How do you get a small helical protein to grip a surface made largely of loops and strands, where greasy side chains sit among charges and exposed backbone? Covering the nonpolar parts pays, but every polar group buried along with them needs a partner to replace the water it loses. That is the problem at this site on a cyanobacterial endonuclease, whose sequence here may be just one domain.

The target: MNNPVTVAFGGTQDLTPLPPKLNEFDLAVNTLCGEPGTVVTPANFKATLNQFPDVVASIKKKVGGSIRPGRTSDSEFLDDLTNLWFTAHGFDHVFCGEPSDKNIGGLHYVGRYLDLQNRGLAGLLASSTSKAEIEPGAIYTLGVIMLVGDRQVQAPIKGYGYTLNAQDILELATQTYKNNPNSDTITKACLLNVTDDQKTFNTVFVAKNNGIRTFYPDATPDSEKTPKCKG

The starting minibinder: GSREEAEAFFREVARYIRDILGFFRRTGSLDLLPDLLHVISQSRRYLRAVYGPRAREFVEELNRMEEEVYRLDEEQMRRLRREERRR

Here is the predicted structure of the unmutated complex.
Amino acid sequence: MNNPVTVAFGGTQDLTPLPPKLNEFDLAVNTLCGEPGTVVTPANFKATLNQFPDVVASIKKKVGGSIRPGRTSDSEFLDDLTNLWFTAHGFDHVFCGEPSDKNIGGLHYVGRYLDLQNRGLAGLLASSTSKAEIEPGAIYTLGVIMLVGDRQVQAPIKGYGYTLNAQDILELATQTYKNNPNSDTITKACLLNVTDDQKTFNTVFVAKNNGIRTFYPDATPDSEKTPKCKG
Amino acid sequence: GSREEAEAFFREVARYIRDILGFFRRTGSLDLLPDLLHVISQSRRYLRAVYGPRAREFVEELNRMEEEVYRLDEEQMRRLRREERRR
């Protein structure tokens, strides 16, 4: 009842509240991601973003005009944005998902899950009891099953920030990287507090190798080992 | 929610975590490390939200697993740094 999305493959129940509608940029991100298992190239990412200059301008404004000091032209910004999201494979991980024989890597963008579910390529993992509304209107968990060709892969639990569209994630994580850079090969994580649609929740931001590695909605541990992000 | 339900969920997640850790131990690859942290993080939040104190022992075990993940990450990075300096 709460989610009118047509459900196929492996599951029948929607999450509540209603998922965000996919806007034109969300659809373009899903086209860019392609079939499950596709590895997105930096060139295709740039080509997609060049079709959405208002989105790029919004990201640029959010981060104060540049990623690297002095590089303020639109082309320099887009190059730096692309490098940031691809040097640690963060775009594929966060937005598209990285399926393997044992695991569904990333897949932290709810718009991708919804697109795949609508196409019958992903859905609720029926054997998992993890479907729940953890933070009403903001954070939901569920088990996920995904088709990669004829193969089924699964994860017993994924958490989604239900209000975050593709542009939101790009803006938030890019700004967070600028405030919390990491050139080290050692993975560094921090907790970012986010307010979106009048809901406040934590996210985990992870960087390494001069790039964004992952970004997902909160599930802060009791034995907190992750510091707050700066800014 | 009952403790038995929390335990069944925890056992499912623990198998998944052990499979990923097994892959790390065999290959030395840290590519799946963020996914371990995500699964642990989400499972802890789910167990606390739905089962509360009844899931305490499972949350504590997830905390121990997370500590081991961070320890393995640090050990592997120190080894890679030593190898890099020798070249």

The structures are all predictions, and every verdict on binding is computed from them, never measured. Each variant is made from, and compared with, the best design so far, called the template. Residues numbered up to 87 are the binder's, and all higher numbers belong to the target.

Is binding lost with E12→A/S43→E? E12, in the binder's first helix, rests on the target's P156, while S43, in the second, grazes I157. Yes, predicted binding falls sharply, and the variant has no reliable pose. Trimming the contact with proline or putting a charge near isoleucine could each be responsible.

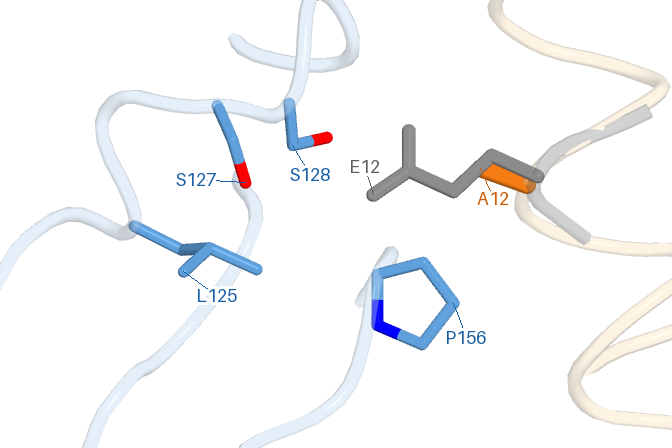
E12→A laid onto the starting pose near S127, S128 and P156, with the old side chain gray, the new one orange and target residues blue. Dashes in these pictures mark polar contacts in a single prediction; the description keeps to bonds found in a majority of the models.

Does R11→E gain affinity? R11 sits in helix 1 with no stable hold on the target. No, predicted affinity is essentially unchanged. Glutamate finds no partner either, which probably explains why the charge reversal matters so little.

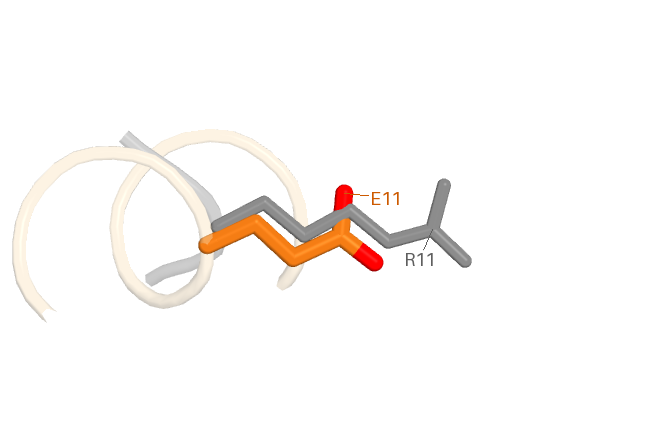
R11→E, with no target residue close enough to draw.

Is S41→R likely to harm binding? S41, in helix 2, lies against A219 and hydrogen-bonds to its backbone. No, it is predicted to be neutral. Arginine reaches V204 and D218 and bonds to T226, but the binder's R45 loses its salt bridge to D218, so gains and losses may cancel.

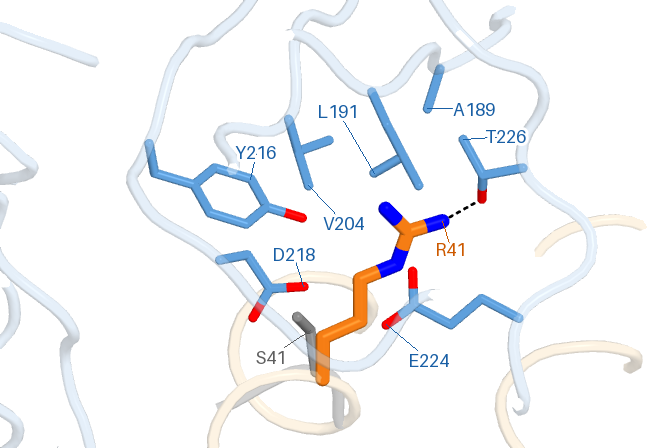
S41→R among V204, D218 and T226.

Is binding lost with Q42→M/N63→D? Q42 lies on I157 and G159 and hydrogen-bonds to the P217 backbone; N63, in helix 3, only brushes P221. No, binding is preserved in the model. Methionine gives up the bond but also covers T141, D218 and A219, perhaps a fair trade. D63 makes no lasting contact.

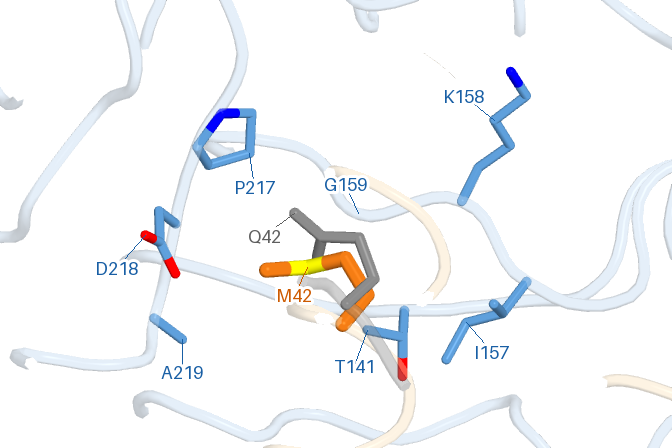
Q42→M with T141, I157, G159 and P217.

Does F9→L raise affinity? The ring of F9, in helix 1, spans S130 and I157. No, it reduces predicted affinity. Leucine keeps only S130, and new salt bridges elsewhere do not compensate. The smaller side chain seems unable to cover the nonpolar I157.

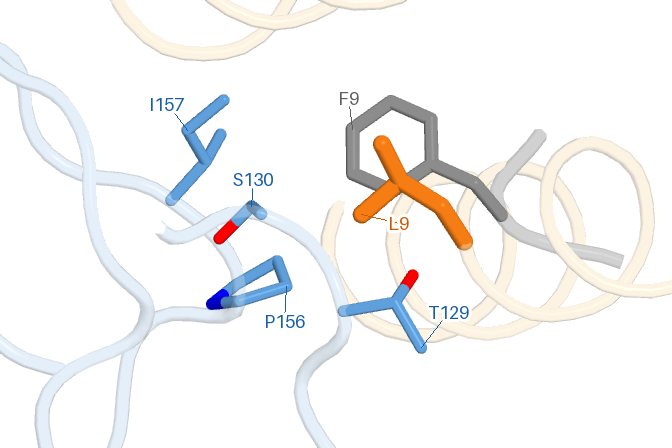
F9→L beside S130 and I157.

Is E12→L/Y70→F likely to be harmful? E12 leans on P156, and Y70, in helix 3, just reaches K225 and T226. No, the pair is predicted to help, and it becomes the template. L12 touches both S128 and P156, while F70 settles against K225. Leucine plausibly suits a proline ring better than a carboxylate does, but either mutation could supply the gain.

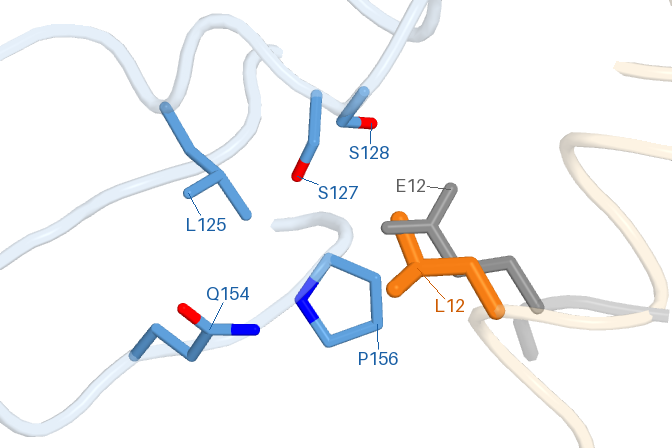
E12→L next to S128 and P156.

Is binding lost with Y16→T? Y16, in helix 1, covers N103, A155 and P156 and bonds to the I104 backbone. No, predicted binding holds about level, and the template keeps its tyrosine. Threonine retains only P156. The binder's E67 regains a salt bridge to K225, but the contacts do not really explain this tolerance.

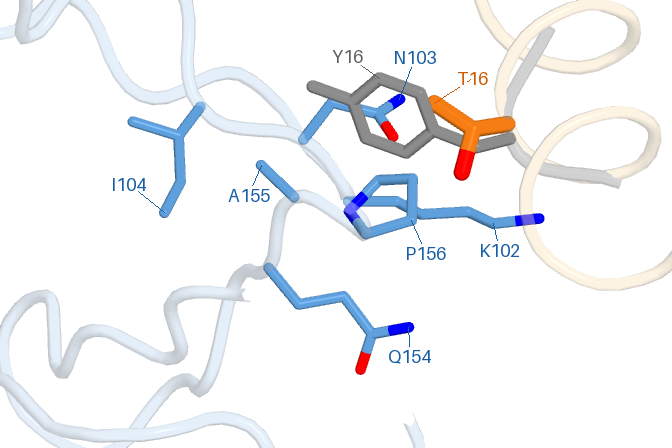
Y16→T near N103, I104, A155 and P156.

Is R45→L a gain-of-affinity mutation? R45, in helix 2, lies across I134 and A219 and forms a salt bridge with E135. Yes, predicted affinity improves, and L45 joins the template. Leucine stays on A219, while the binder's Y16 and D35 both pick up hydrogen bonds to N103. An exposed salt bridge is often worth little, and a compact nonpolar group may let the helix seat better.

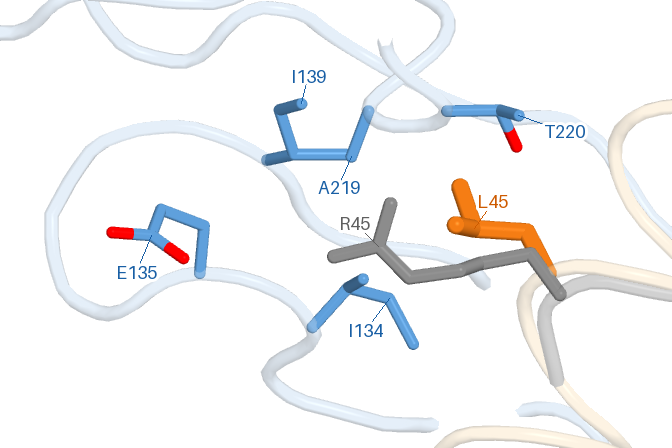
R45→L with I134, E135 and A219.

Is D35→S likely to hurt? D35, in helix 2, bonds to N103 and the G106 backbone and rests against G105. Yes, it is predicted to be harmful. Serine only skims the loop, and Y16 also loses its bond to N103. Aspartate's extra reach and its two accepting oxygens probably suit this polar stretch.

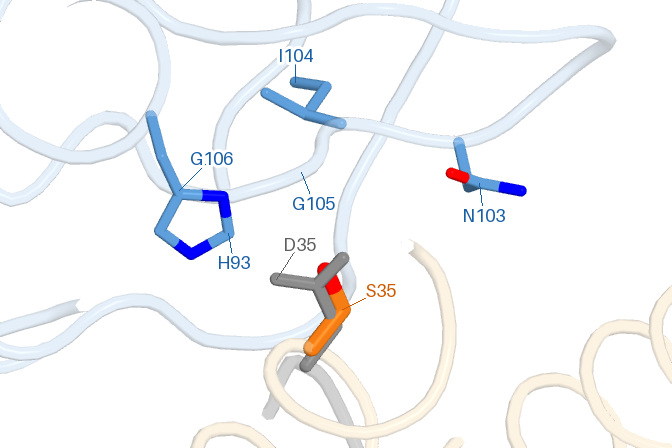
D35→S beside the loop from N103 to G106.

Is binding lost with Y51→K? Y51, in helix 2, makes only glancing contact with T129. Yes, computed binding drops steeply. Lysine holds nothing on the target, and the distant bonds from Y16 and D35 to N103 disappear. The local contacts cannot account for so large a loss; perhaps the tyrosine supports the binder's own fold.

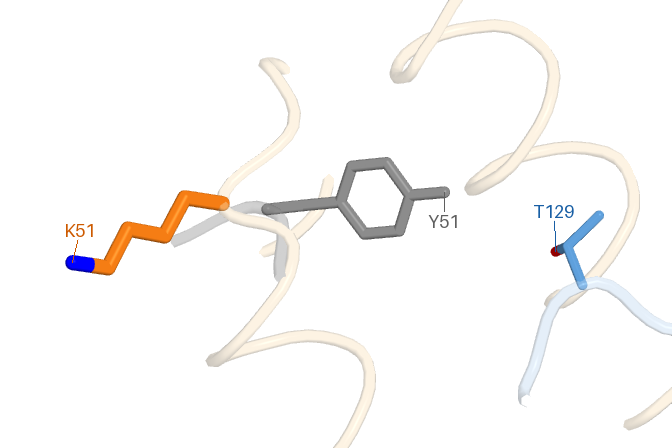
Y51→K near T129.

Does F9→L/Y46→K improve affinity? F9 covers S130 and I157. Y46, in helix 2, hydrogen-bonds to the side chain and backbone of T129 and lies over S130, A132 and I157. No, predicted affinity goes down. K46 bonds to the T129 and K131 backbone, but neither new residue holds I157, which suggests that the bonds are poor compensation for two aromatic rings.

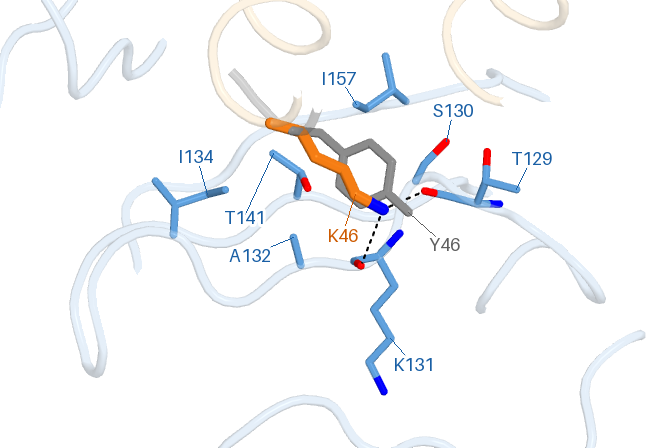
Y46→K with T129, K131, A132 and I157.

Is Y46→H/N63→Q likely to be harmful? Y46 bridges the T129 loop and I157, whereas N63 now sits at the fringe by K225. Yes, the model expects weaker binding. H46 keeps I157 and bonds to T141 and the loop backbone but leaves A132, and helix 1 loses several contacts. Q63 remains marginal, so the smaller, more polar ring is the likelier cause.

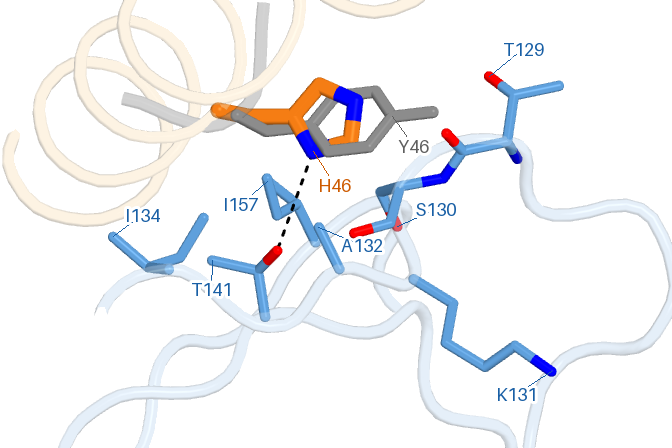
Y46→H among T129, S130, T141 and I157.

Is binding lost with L30→W/Q42→Y/Y46→M? All three lie in helix 2: L30 grazes K208, Q42 sits on I157 and G159 with a bond to P217, and Y46 holds the T129 loop. Yes, predicted binding declines. Y42 adds contacts with I139, T141 and D218, but W30 finds no partner, M46 makes no hydrogen bonds and L12 slips off the target. Losing Y46 may be the cost, though the effects cannot be separated.

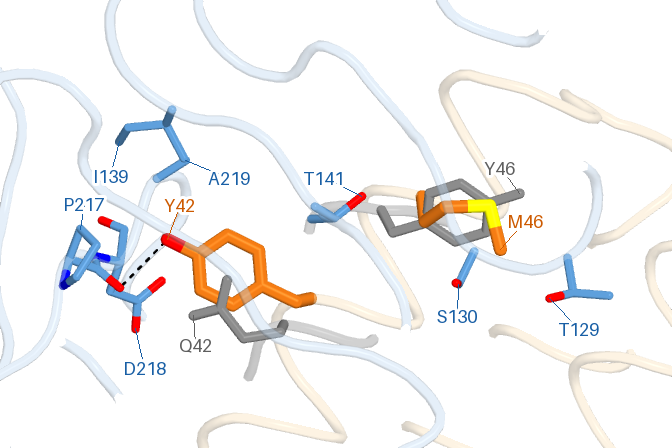
Q42→Y and Y46→M with T129, S130, I139, T141 and P217.

Is there affinity to gain from Q42→H? Glutamine here combines contact with I157 and G159 with its bond to the P217 backbone. No, predicted affinity is far lower. Histidine keeps all of these and adds D218, so the local contacts offer no explanation. Y16 and D35 lose their bonds to N103, hinting that a rigid ring shifts the binder where flexible methionine was accommodated.

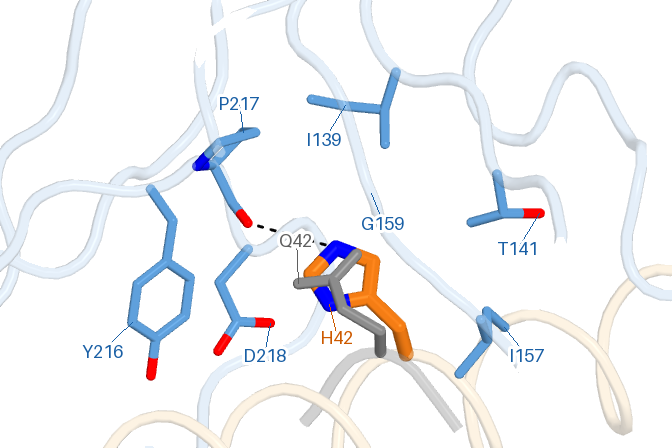
Q42→H with I157, G159, P217 and D218.

Is F9→Q/I20→T/A49→E likely to do harm? F9 rests on S130 and I157, I20 in helix 1 brushes N103, and A49 in helix 2 brushes I134. Yes, the predicted harm is large. Q9 bonds to S128 and the T129 and P156 backbone but abandons I157, T20 loses touch, and E49 presses a charge against I134. Each swaps a nonpolar group for a polar one, and any of them could be costly.

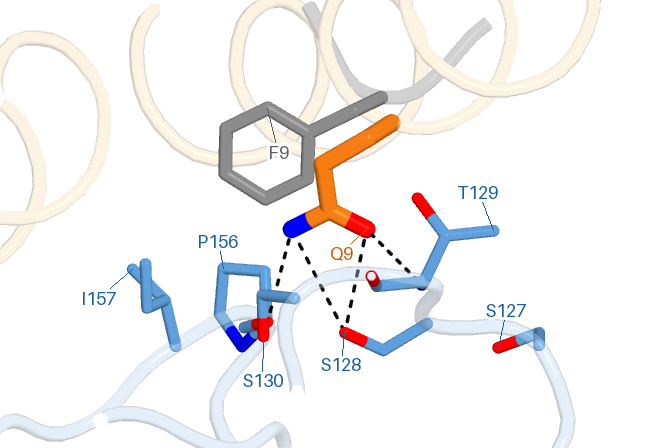
F9→Q among S128, T129, P156 and I157.

Is binding lost with Y46→K alone? The tyrosine bonds to T129 and covers S130, A132 and I157. Yes, predicted binding weakens even with F9 intact. Lysine keeps a backbone bond to T129 but lets go of I157, and L12 and V13 come off P156. Tyrosine's broad ring and hydroxyl together appear to help position helix 1 too.

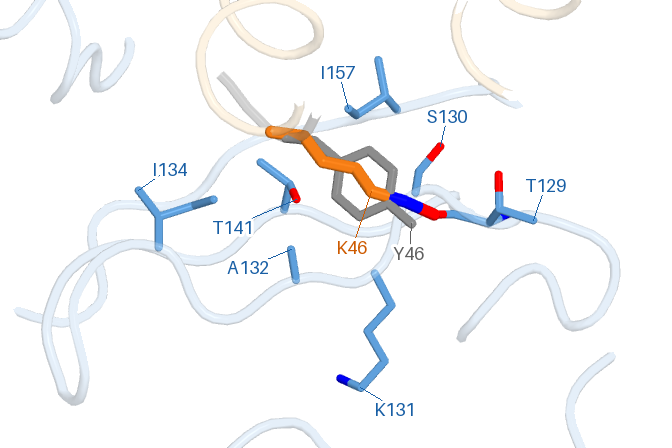
Y46→K with T129, S130, A132 and I157.

Does F23→M/S29→D/P34→Y gain affinity? F23 in helix 1 and S29 in the following loop have no stable target contacts, and P34 in helix 2 lightly touches H93, R213 and T214. Yes, predicted affinity rises, and all three enter the template. M23 meets N103, Y34 reaches T187 and V206, and D29 stays clear. The binder's D31 gains a salt bridge to K208, though D35 loses G105 and G106. A wider footprint is a plausible reason, but no single mutation can take the credit.

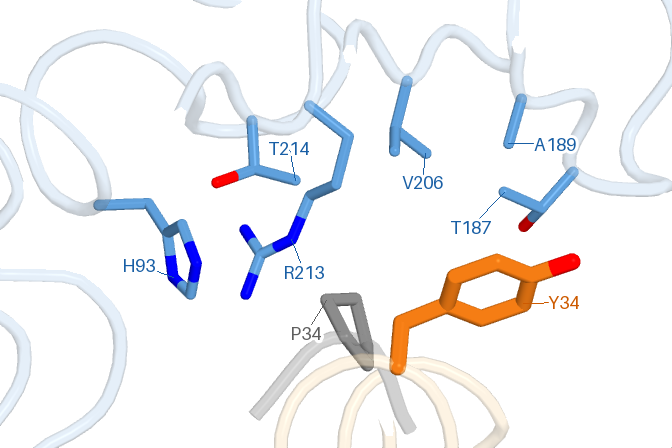
P34→Y with T187, V206 and R213.

Is I20→V/M23→R likely to be harmful? Both helix 1 residues lie against N103. Yes, binding is predicted to suffer. R23 hydrogen-bonds to S100 and N103, but valine nearly loses contact and Y16 gives up I104 and A155. Snug nonpolar contact may be worth more here than exposed hydrogen bonds.

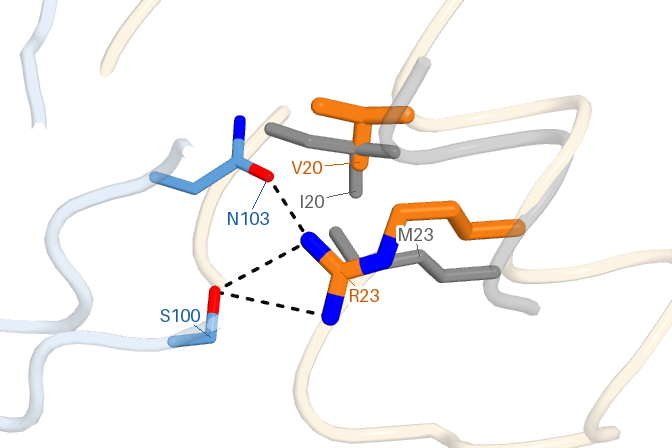
M23→R and I20→V beside S100 and N103.

The best design therefore carries E12→L/F23→M/S29→D/P34→Y/R45→L/Y70→F. It has a confidently modelled interface and is predicted to bind far better than the start.

Its sequence: GSREEAEAFFRLVARYIRDILGMFRRTGDLDLLYDLLHVISQSRLYLRAVYGPRAREFVEELNRMEEEVFRLDEEQMRRLRREERRR

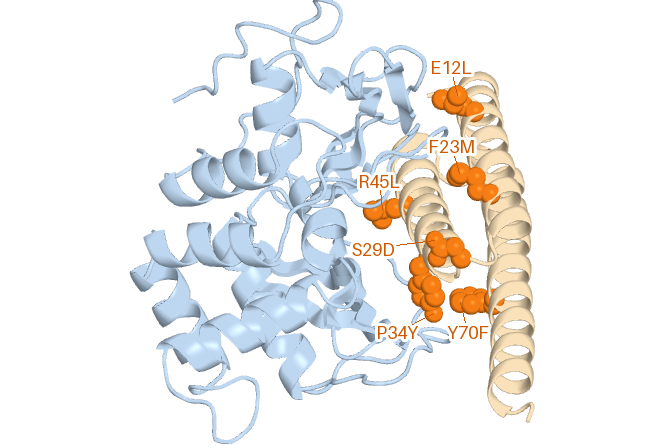
The final complex, with the target pale blue, the binder pale orange and side chains changed from the start as orange spheres.

What does this target want from a binder? The predictions favor aromatic cover over S130 and I157, from phenylalanine at 9 and tyrosine at 46, whose hydrogen bonds to T129 add a polar anchor. They favor leucine at 45, by I134 and A219, and aspartate at 35, bonding to N103. Position 42 suits a flexible side chain such as glutamine, and Y51 is worth keeping despite its slight contact. With less certainty, because the mutations came in groups, they favor leucine at 12 on P156, isoleucine and methionine at 20 and 23 against N103, tyrosine at 34 on V206, and phenylalanine at 70 near K225.

Positions 11, 16 and 41 tolerate the replacements tried. The predictions argue against shrinking 9 or 35, putting histidine at 42, replacing the tyrosines at 46 or 51, and giving up nonpolar cover merely to add hydrogen bonds.